# Designing a helical minibinder against sigma-K factor

Target, sigma-K factor from Eubacteriales: MKYSDFDLVRGIKSGDKSALDLLIHRWYPRIYGYVFKLIGHEQDSYDVTQDVFVAMMQNIKNYFPWKKFDSWLFTIAHNKCMDFFRMQRRAGPPENVDINLPDSAPLLDESVVVSVTIKNALTKLSAPQREVILLYYFYQYTAKEIAQMTNTPLPTIKSRLGTAKKILARYLREDFQ

Starting binder, 78 residues: MSRKSRFRRIYEKLSAEIKEAVEALKKLPPDFRDPAERIEYFSERFAKTGSEDDLIVLLIAMDLFLLYVREAERRRRR

Predicted structure:
Amino acid sequence: MKYSDFDLVRGIKSGDKSALDLLIHRWYPRIYGYVFKLIGHEQDSYDVTQDVFVAMMQNIKNYFPWKKFDSWLFTIAHNKCMDFFRMQRRAGPPENVDINLPDSAPLLDESVVVSVTIKNALTKLSAPQREVILLYYFYQYTAKEIAQMTNTPLPTIKSRLGTAKKILARYLREDFQ
Amino acid sequence: MSRKSRFRRIYEKLSAEIKEAVEALKKLPPDFRDPAERIEYFSERFAKTGSEDDLIVLLIAMDLFLLYVREAERRRRR
């Protein structure tokens, strides 16, 4: 039997630690994937993702069910990524971040080619553009929801999405011709 | 050649990889199965529409697949 996010949050508020573990396990891949696509470095992304879940636990009693849990959690994740970028700029000149892409898994020989192709296209996007592409296409949020989640004007979100889409489409057509 | 024909050719090159990726993700712990369901969904949608938007989201899902496999392998190590 599958519990909703709402059911798990209620369990957490009543002290059910099994509900907390299940909620974290359910959401960890989504949050880590989102964070990694913005930050691009495995260890930093792991650390920021942990910060997201710590913040979730510290603020869960202030979560109210009229707000979708996924939107609420992604808002936290966005804010932690922005904190990371702010601190990185203060830490000095940018260094190349080690983006370690392992050799393809033996059972997926050609998946490395596809991953490299879209990954190369994604490097042409800014972090805010990568963010809106991921939230809009993969997680299926509307531009209005993304604007609310990121505290960004709706016209700005629409512009980022349009520009990001054109860049991705161009590189995908060139790479697959 | 039409735009749909070009995107269909891309999908044909990826179809075996998509099926293998989904099966590999389903063998992982339950917390990684949501990406497999999304890859399946977007693959089926692209097969119907041939649209550029559906191809973009499928390719993003495939890129995330490699990240999730790597993360799942890290967690299995003790």
């Amino acid at each position: 039997m599958k519990y909703s996010d709402f059911d798990l949050v209620r369990g957490i508020k009543s002290g059910d630690k099994s509900a907390l573990d299940l909620l974290i396990h359910r959401w960890y891949p989504r949050i880590y994937g989102y964070v990694f696509k913005l930050i691009g470095h495995e260890q930093d992304s792991y650390d920021v993702t942990q910060d997201v879940f710590v913040a979730m636990m510290q603020n869960i009693k202030n979560y109210f069910p009229w707000k979708k849990f996924d939107s609420w959690l992604f808002t936290i994740a966005h804010n932690k990524c922005m904190d990371f970028f702010r601190m990185q700029r203060r830490a000095g000149p940018p260094e190349n971040v080690d983006i370690n892409l392992p050799d393809s898994a033996p059972l997926l020989d050609e998946s490395v080619v596809v991953s490299v192709t879209i990954k190369n296209a994604l490097t042409k996007l800014s972090a805010p553009q990568r963010e809106v592409i991921l939230l809009y296409y993969f997680y299926q949020y509307t531009a209005k929801e993304i604007a609310q989640m990121t505290n960004t004007p709706l016209p700005t979100i629409k512009s980022r999405l349009g520009t990001a889409k054109k860049i991705l489409a161009r590189y995908l057509r060139e790479d697959f011709q | 050649m039409s735009r749909k024909s070009r995107f269909r050719r891309i999908y044909e090159k990826l179809s075996a990889e998509i099926k293998e990726a989904v099966e590999a993700l389903k063998k992982l712990p339950p917390d990684f199965r949501d990406p497999a369901e999304r890859i399946e969904y977007f693959s089926e949608r692209f097969a119907k529409t041939g649209s550029e938007d559906d191809l973009i989201v499928l390719l993003i899902a495939m890129d995330l697949f490699l990240l999730y496999v790597r993360e799942a392998e890290r967690r299995r190590r003790r």

## The site

Binder helix 3 ran from the target's L172 and Y137, past I118 and K37, to Y28 and the loop around L101. Helix 1 lay against target V114 and F176, and helix 2 against F138.

All structures and outcomes here were predicted by a model, with no experimental check. Each candidate made swaps in the current lead, the best binder so far, and was compared with it.

## Helix 3 and the helix 1 flank

The first candidate was L66I+E71V+R75M, in helix 3. L66 had touched target S115, E71 Y28 and Y32, and R75 Y28. The change was predicted to help binding and became the current lead. I66 met target L108, V71 added P29, and M75 added H25 and P29. Uncharged side chains probably suited these rings, though no swap was isolated.

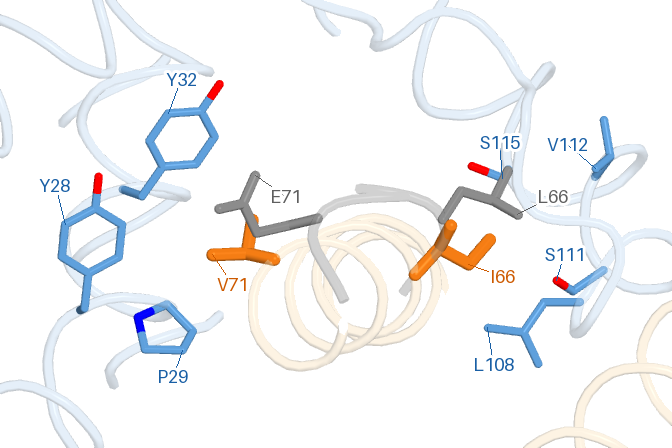
E71V and L66I near target Y28, P29, Y32 and L108, with old side chains gray, new ones orange and target residues blue. Only one of the repeated predictions is pictured each time, with dashes for its possible hydrogen bonds; the text follows the consensus of the predictions, so the two can differ.

Next came A61M+D63G. A61 had rested on target F138, while D63 paired with K37 and touched I118 and K119. On a quick pass, the prediction was weaker binding. The binder shifted, M61 met target Y137, and G63 made only faint contacts. Losing the K37 salt bridge was a plausible cost.

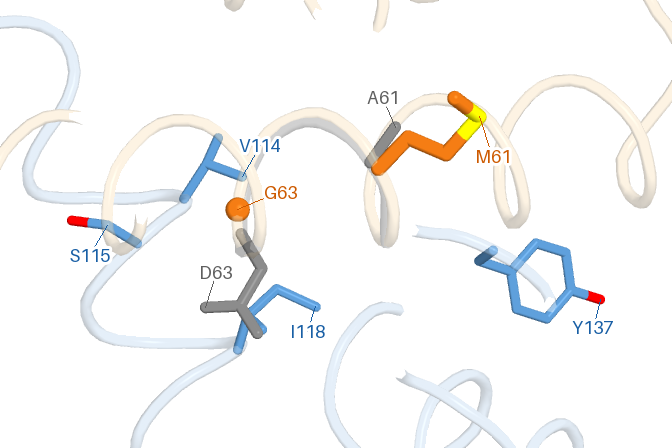
D63G and A61M near target V114, I118 and Y137, with the old binder laid onto the new pose.

R6I+E17L altered helix 1, where R6 grazed target F176 and Q177, and E17 hydrogen-bonded to the backbone at V113 and V114. Seemingly, predicted affinity was lower than the current lead's. Both replacements merely brushed the target, and leucine's side chain could not supply those hydrogen bonds.

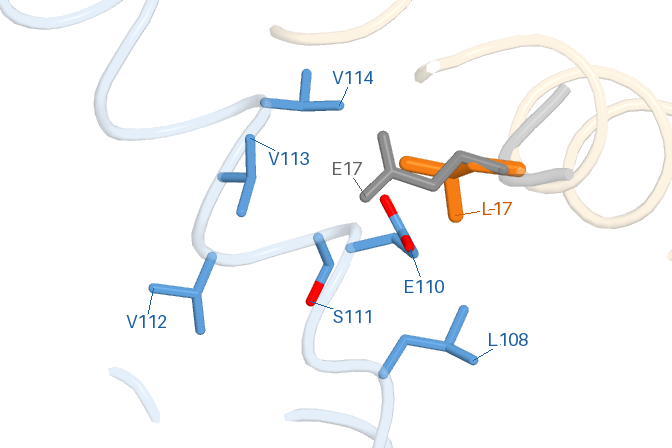
E17L beside target S111, V113 and V114.

In D31G+I56F+A61E, D31 had lacked a stable contact, I56 had touched target L168 and A169, and A61 F138. The change hurt modelled binding, and no reliable placement emerged. A bulky ring or a charge against this nonpolar surface may have fitted poorly.

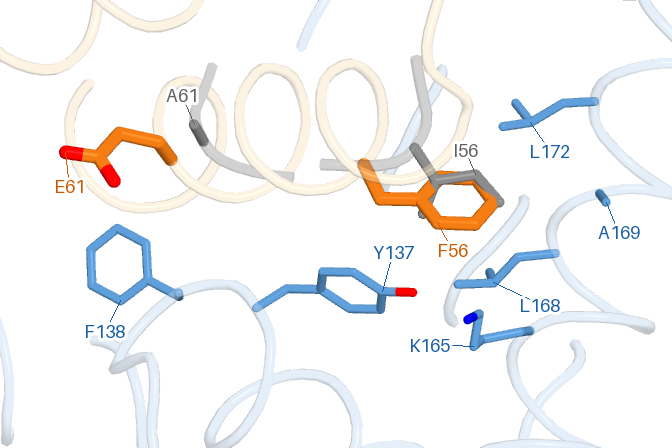
I56F and A61E near target F138, L168 and A169.

## The target loop around L101

L64G+R70K replaced L64, which lay against target K37, L134 and F138, and R70, which touched L101, hydrogen-bonded to the P102 backbone and paired with D103. It seemed to help predicted binding and became the current lead. G64 only skimmed target F138, while K70 kept D103, bonded to the L101 backbone and reached A105. The binder shifted, bringing its L28 onto target L107 and L108. Removing bulk may have allowed this reseating.

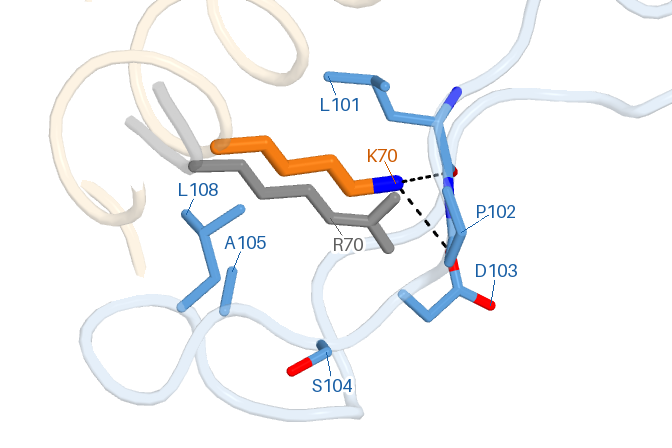
R70K beside target L101, D103 and A105.

F65H+K70G removed F65's ring from target F138 and K70 from that loop. Computed affinity fell below the current lead's. Neither replacement held a contact, and the binder moved off target L107 and L108, suggesting that the lysine had anchored the loop.

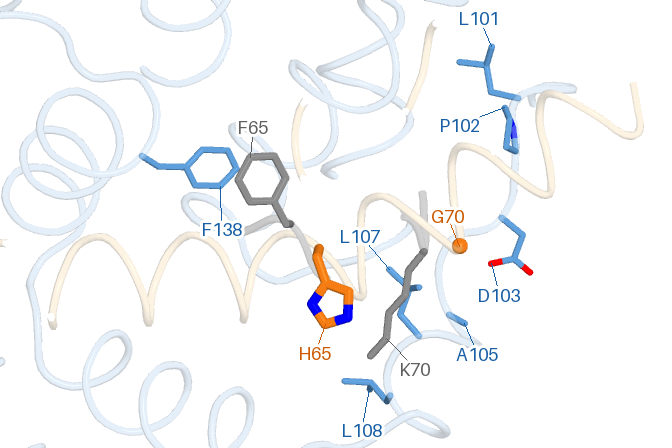
K70G and F65H near target L101, D103 and F138.

G64L+I66L+K70R+V71E restored four starting residues. G64 had skimmed target F138, I66 had touched V112 and V114, K70 the loop, and V71 Y28, P29 and Y32. The change was predicted to hurt binding. In a shifted pose, L64 regained its contacts, L66 met target L101 and L108, R70 turned to Y32, E42 and Y46, and E71 also bonded to Y46. These polar bonds apparently did not repay the losses, which included the D103 pairing.

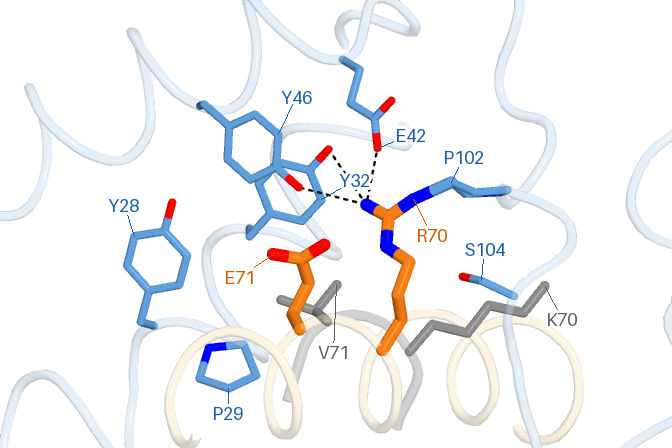
K70R and V71E among target Y32, E42, Y46 and P102.

R9A+R38K+V71A involved R9, which grazed target F176, R38, hydrogen-bonded to Q140, and V71 on its patch of rings. A quick pass pointed to weaker modelled binding. A9 had no partner, K38 bonded to the target's F138 backbone, and A71 lost Y28. Alanine was perhaps too small to cover the patch.

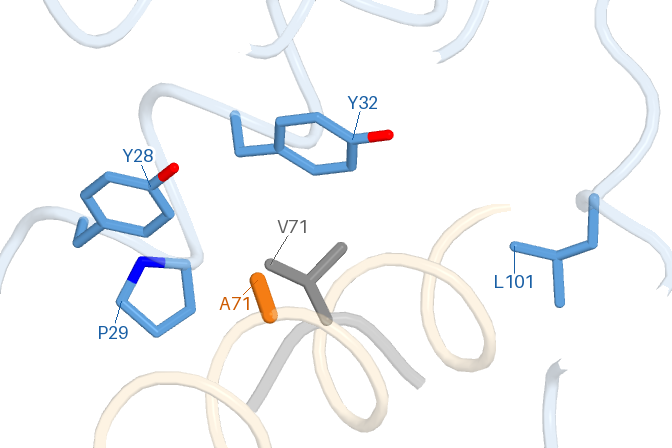
V71A against target Y28, P29 and Y32.

## The middle of helix 3 and the binder's ends

In R6L+L67Q+R74M+R77V, R6 had touched target R173 and Q177, and L67 G33, K37 and L101. R74 had held L101 and the P102 backbone, and R77 had brushed S104 and P106. Predicted affinity was lower than the current lead's. L6 still touched target R173 and Q67 added hydrogen bonds to G33 and K37, but M74 and V77 found no partners. Burying a polar amide or releasing the loop could explain the decline.

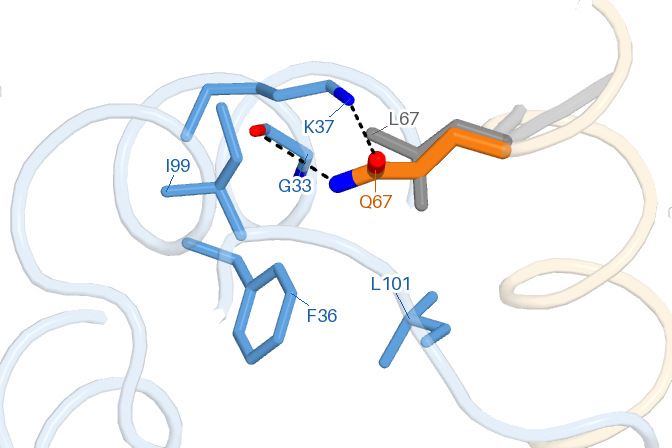
L67Q among target G33, F36, K37 and L101.

R3H+A72L+R76W changed R3, which had no lasting contact, A72 on target P29, and R76, which grazed L107. The change was roughly neutral for predicted binding and was not kept. H3 reached target R173, L72 stayed on P29, and W76 held nothing. These peripheral positions seemed tolerant.

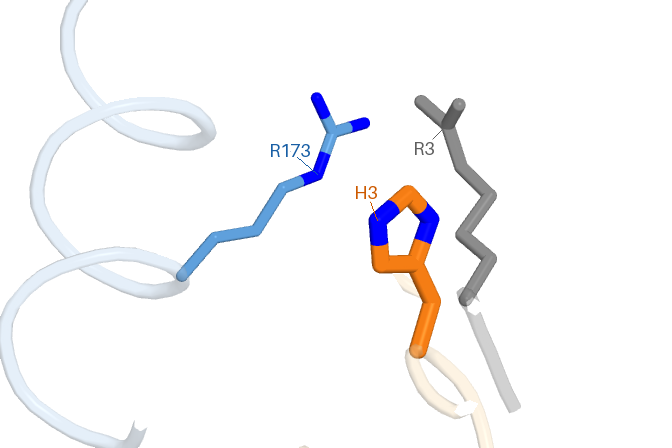
R3H beside target R173.

L59M+I66V+V69I exchanged nonpolar residues: L59 had touched target I118 and L172, I66 V112 and V114, and V69 L108. It seemed to hurt computed binding. The binder shifted and M59 added target V114, but V66 and I69 lost their former partners. Shape probably mattered as well as hydrophobicity.

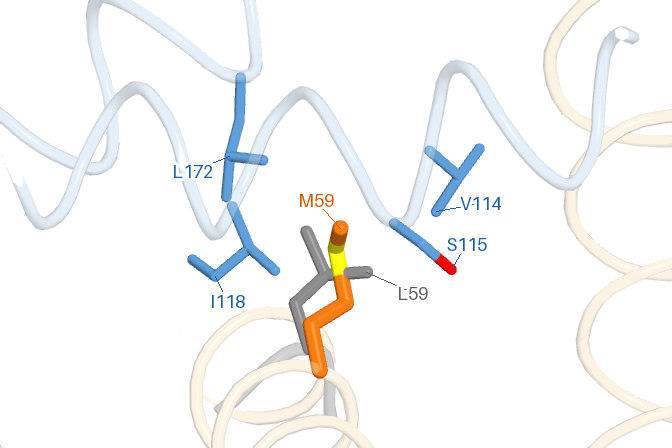
L59M among target V114, I118 and L172.

Before L67D+A72E+E73A, L67 sat among target G33, K37 and L101, A72 on P29, and E73 along A105 to L107, bonding to the L107 backbone. Predicted affinity was far below the current lead's, and the model could not place the binder with confidence. Stripping water from carboxylates at nonpolar contacts was a likely penalty.

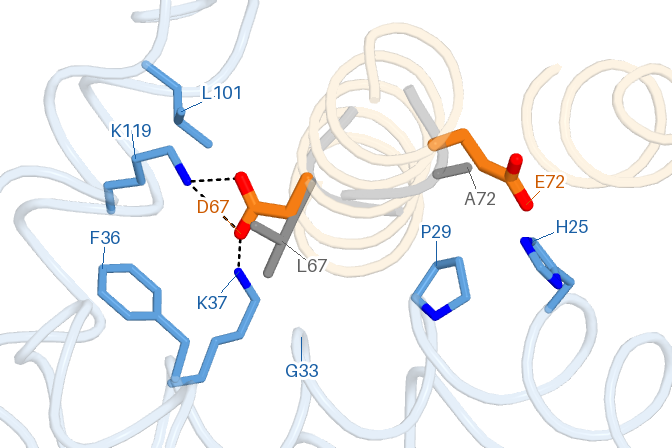
L67D and A72E near target P29, G33, K37 and L101.

R3D+L59I+K70E changed the unengaged R3, L59 on target I118 and L172, and K70, the partner of D103. The change hurt modelled binding. D3 grazed target R173 and I59 kept both contacts, but E70 only brushed P102. The reversed charge was presumably repelled by D103.

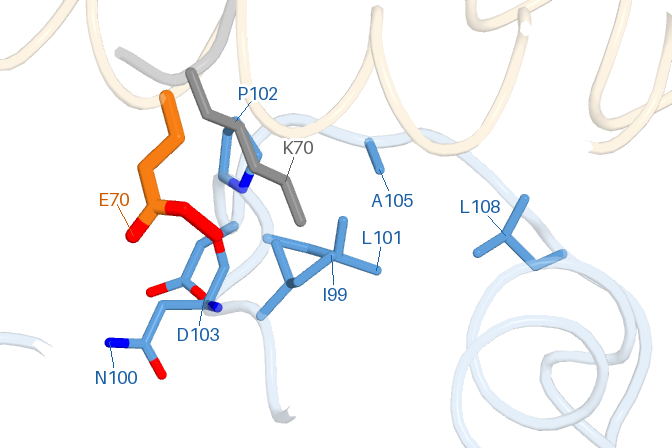
K70E near target L101, P102 and D103.

## Helix 1 and the surface around target G33

E20R was a single swap in helix 1, where E20 had grazed target S111. On a quick pass it helped predicted binding, and it became the current lead. R20 only brushed target V112, while binder I56 gained K165, I60 gained L122 and L67 gained F36. The arginine's own contacts did not explain the improvement.

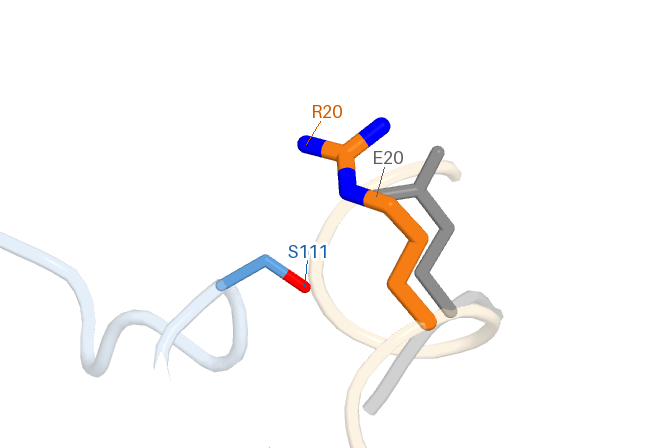
E20R beside target S111.

L67R, also alone, replaced the leucine among target G33, F36, K37 and L101. Computed affinity was far lower than the current lead's, with no dependable pose. A charged group probably could not be buried there, consistent with the glutamine and aspartate candidates.

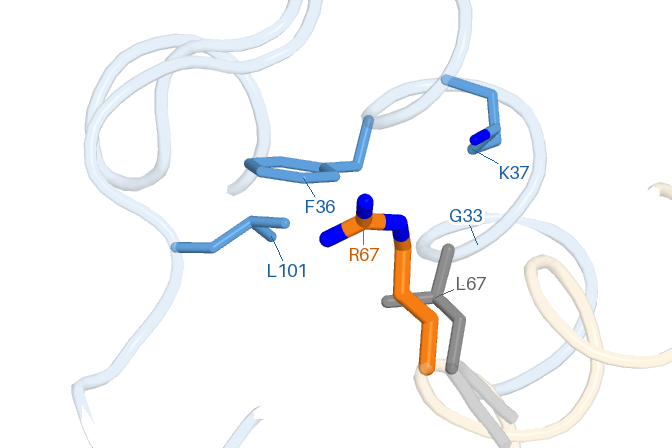
L67R among target G33, F36, K37 and L101.

In I10L+F32Y+A61T+F65T, I10 had touched target F176, binder F32 had no stable partner, A61 had grazed target F138, and F65 had rested on it. The change was predicted to help binding and became the current lead. L10 kept target F176, Y32 stayed free, and both threonines skimmed F138. Elsewhere, binder L14 and E17 engaged target V114, and R38 bonded to the F138 backbone. Small side chains may have let the helices settle, but no single swap could be credited.

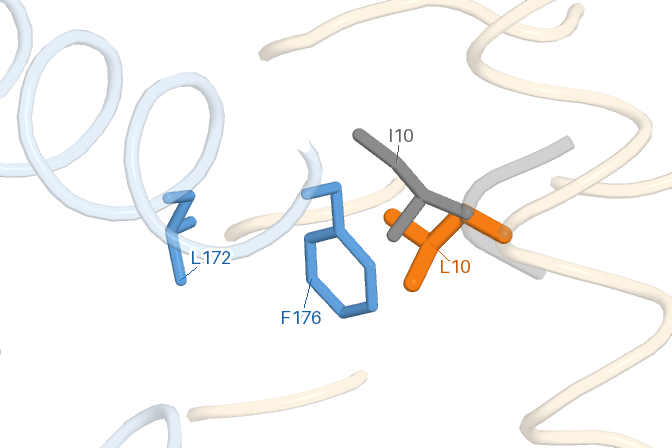
I10L beside target L172 and F176.

E17P+L59M+L67K+A72V changed E17 on target V113 and V114, L59 on I118 and L172, L67 among G33, F36, K37 and L101, and A72 on P29. It seemed to hurt predicted binding. M59 added target T117 and V72 kept P29, but K67 lost G33 and K37, and P17 touched only S111. The lost V114 backbone bond, a helix-bending proline and another charge at 67 were all plausible causes.

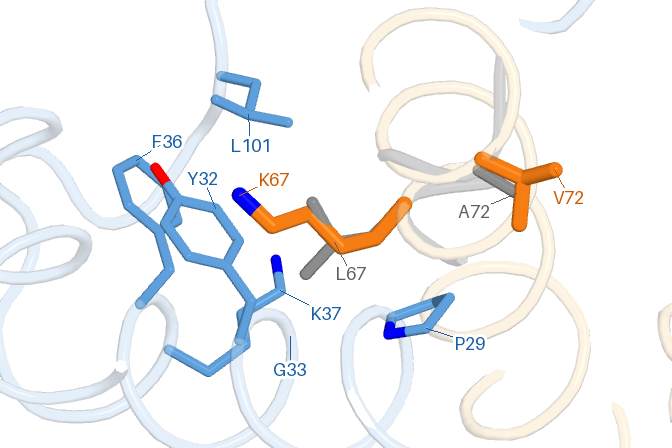
L67K and A72V near target P29, F36, K37 and L101.

## The whole interface

The best design carried I10L+E20R+F32Y+A61T+L64G+F65T+L66I+R70K+E71V+R75M. It was predicted to bind far better than the start, with a confidently modelled interface.

Final binder: MSRKSRFRRLYEKLSAEIKRAVEALKKLPPDYRDPAERIEYFSERFAKTGSEDDLIVLLITMDGTILYVKVAERMRRR

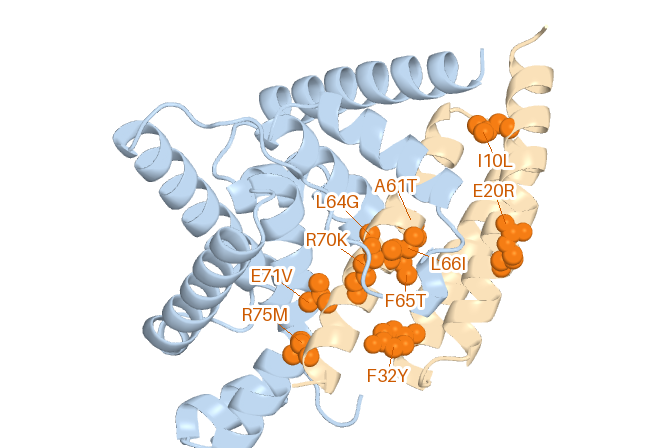
The final complex, with the target pale blue, the binder pale orange and side chains that differ from the start as orange spheres.

The predictions favored a nonpolar face along helix 3: I56, L59 and I60 against the target's I118, Y137, L168 and L172, and V71 and M75 over Y28 and P29. The clearest preference was for leucine at 67, since every candidate with a polar or charged residue there fared worse.

Around that face, the favored design paired binder E52, D53, D63, K70 and R74 with target R173, K165, K37, D103 and E42, respectively. Helix 1 contributed L10 on target F176, and L14 and the hydrogen-bonding E17 at V114, while arginine beat glutamate at 20. Small residues at 61, 64 and 65 appeared to suit the surface near target F138.

The predictions argued most firmly against charge at 67. More tentatively, because those swaps came in groups, they disfavored removing D63 or E17, losing the lysine at 70, and shrinking or charging V71.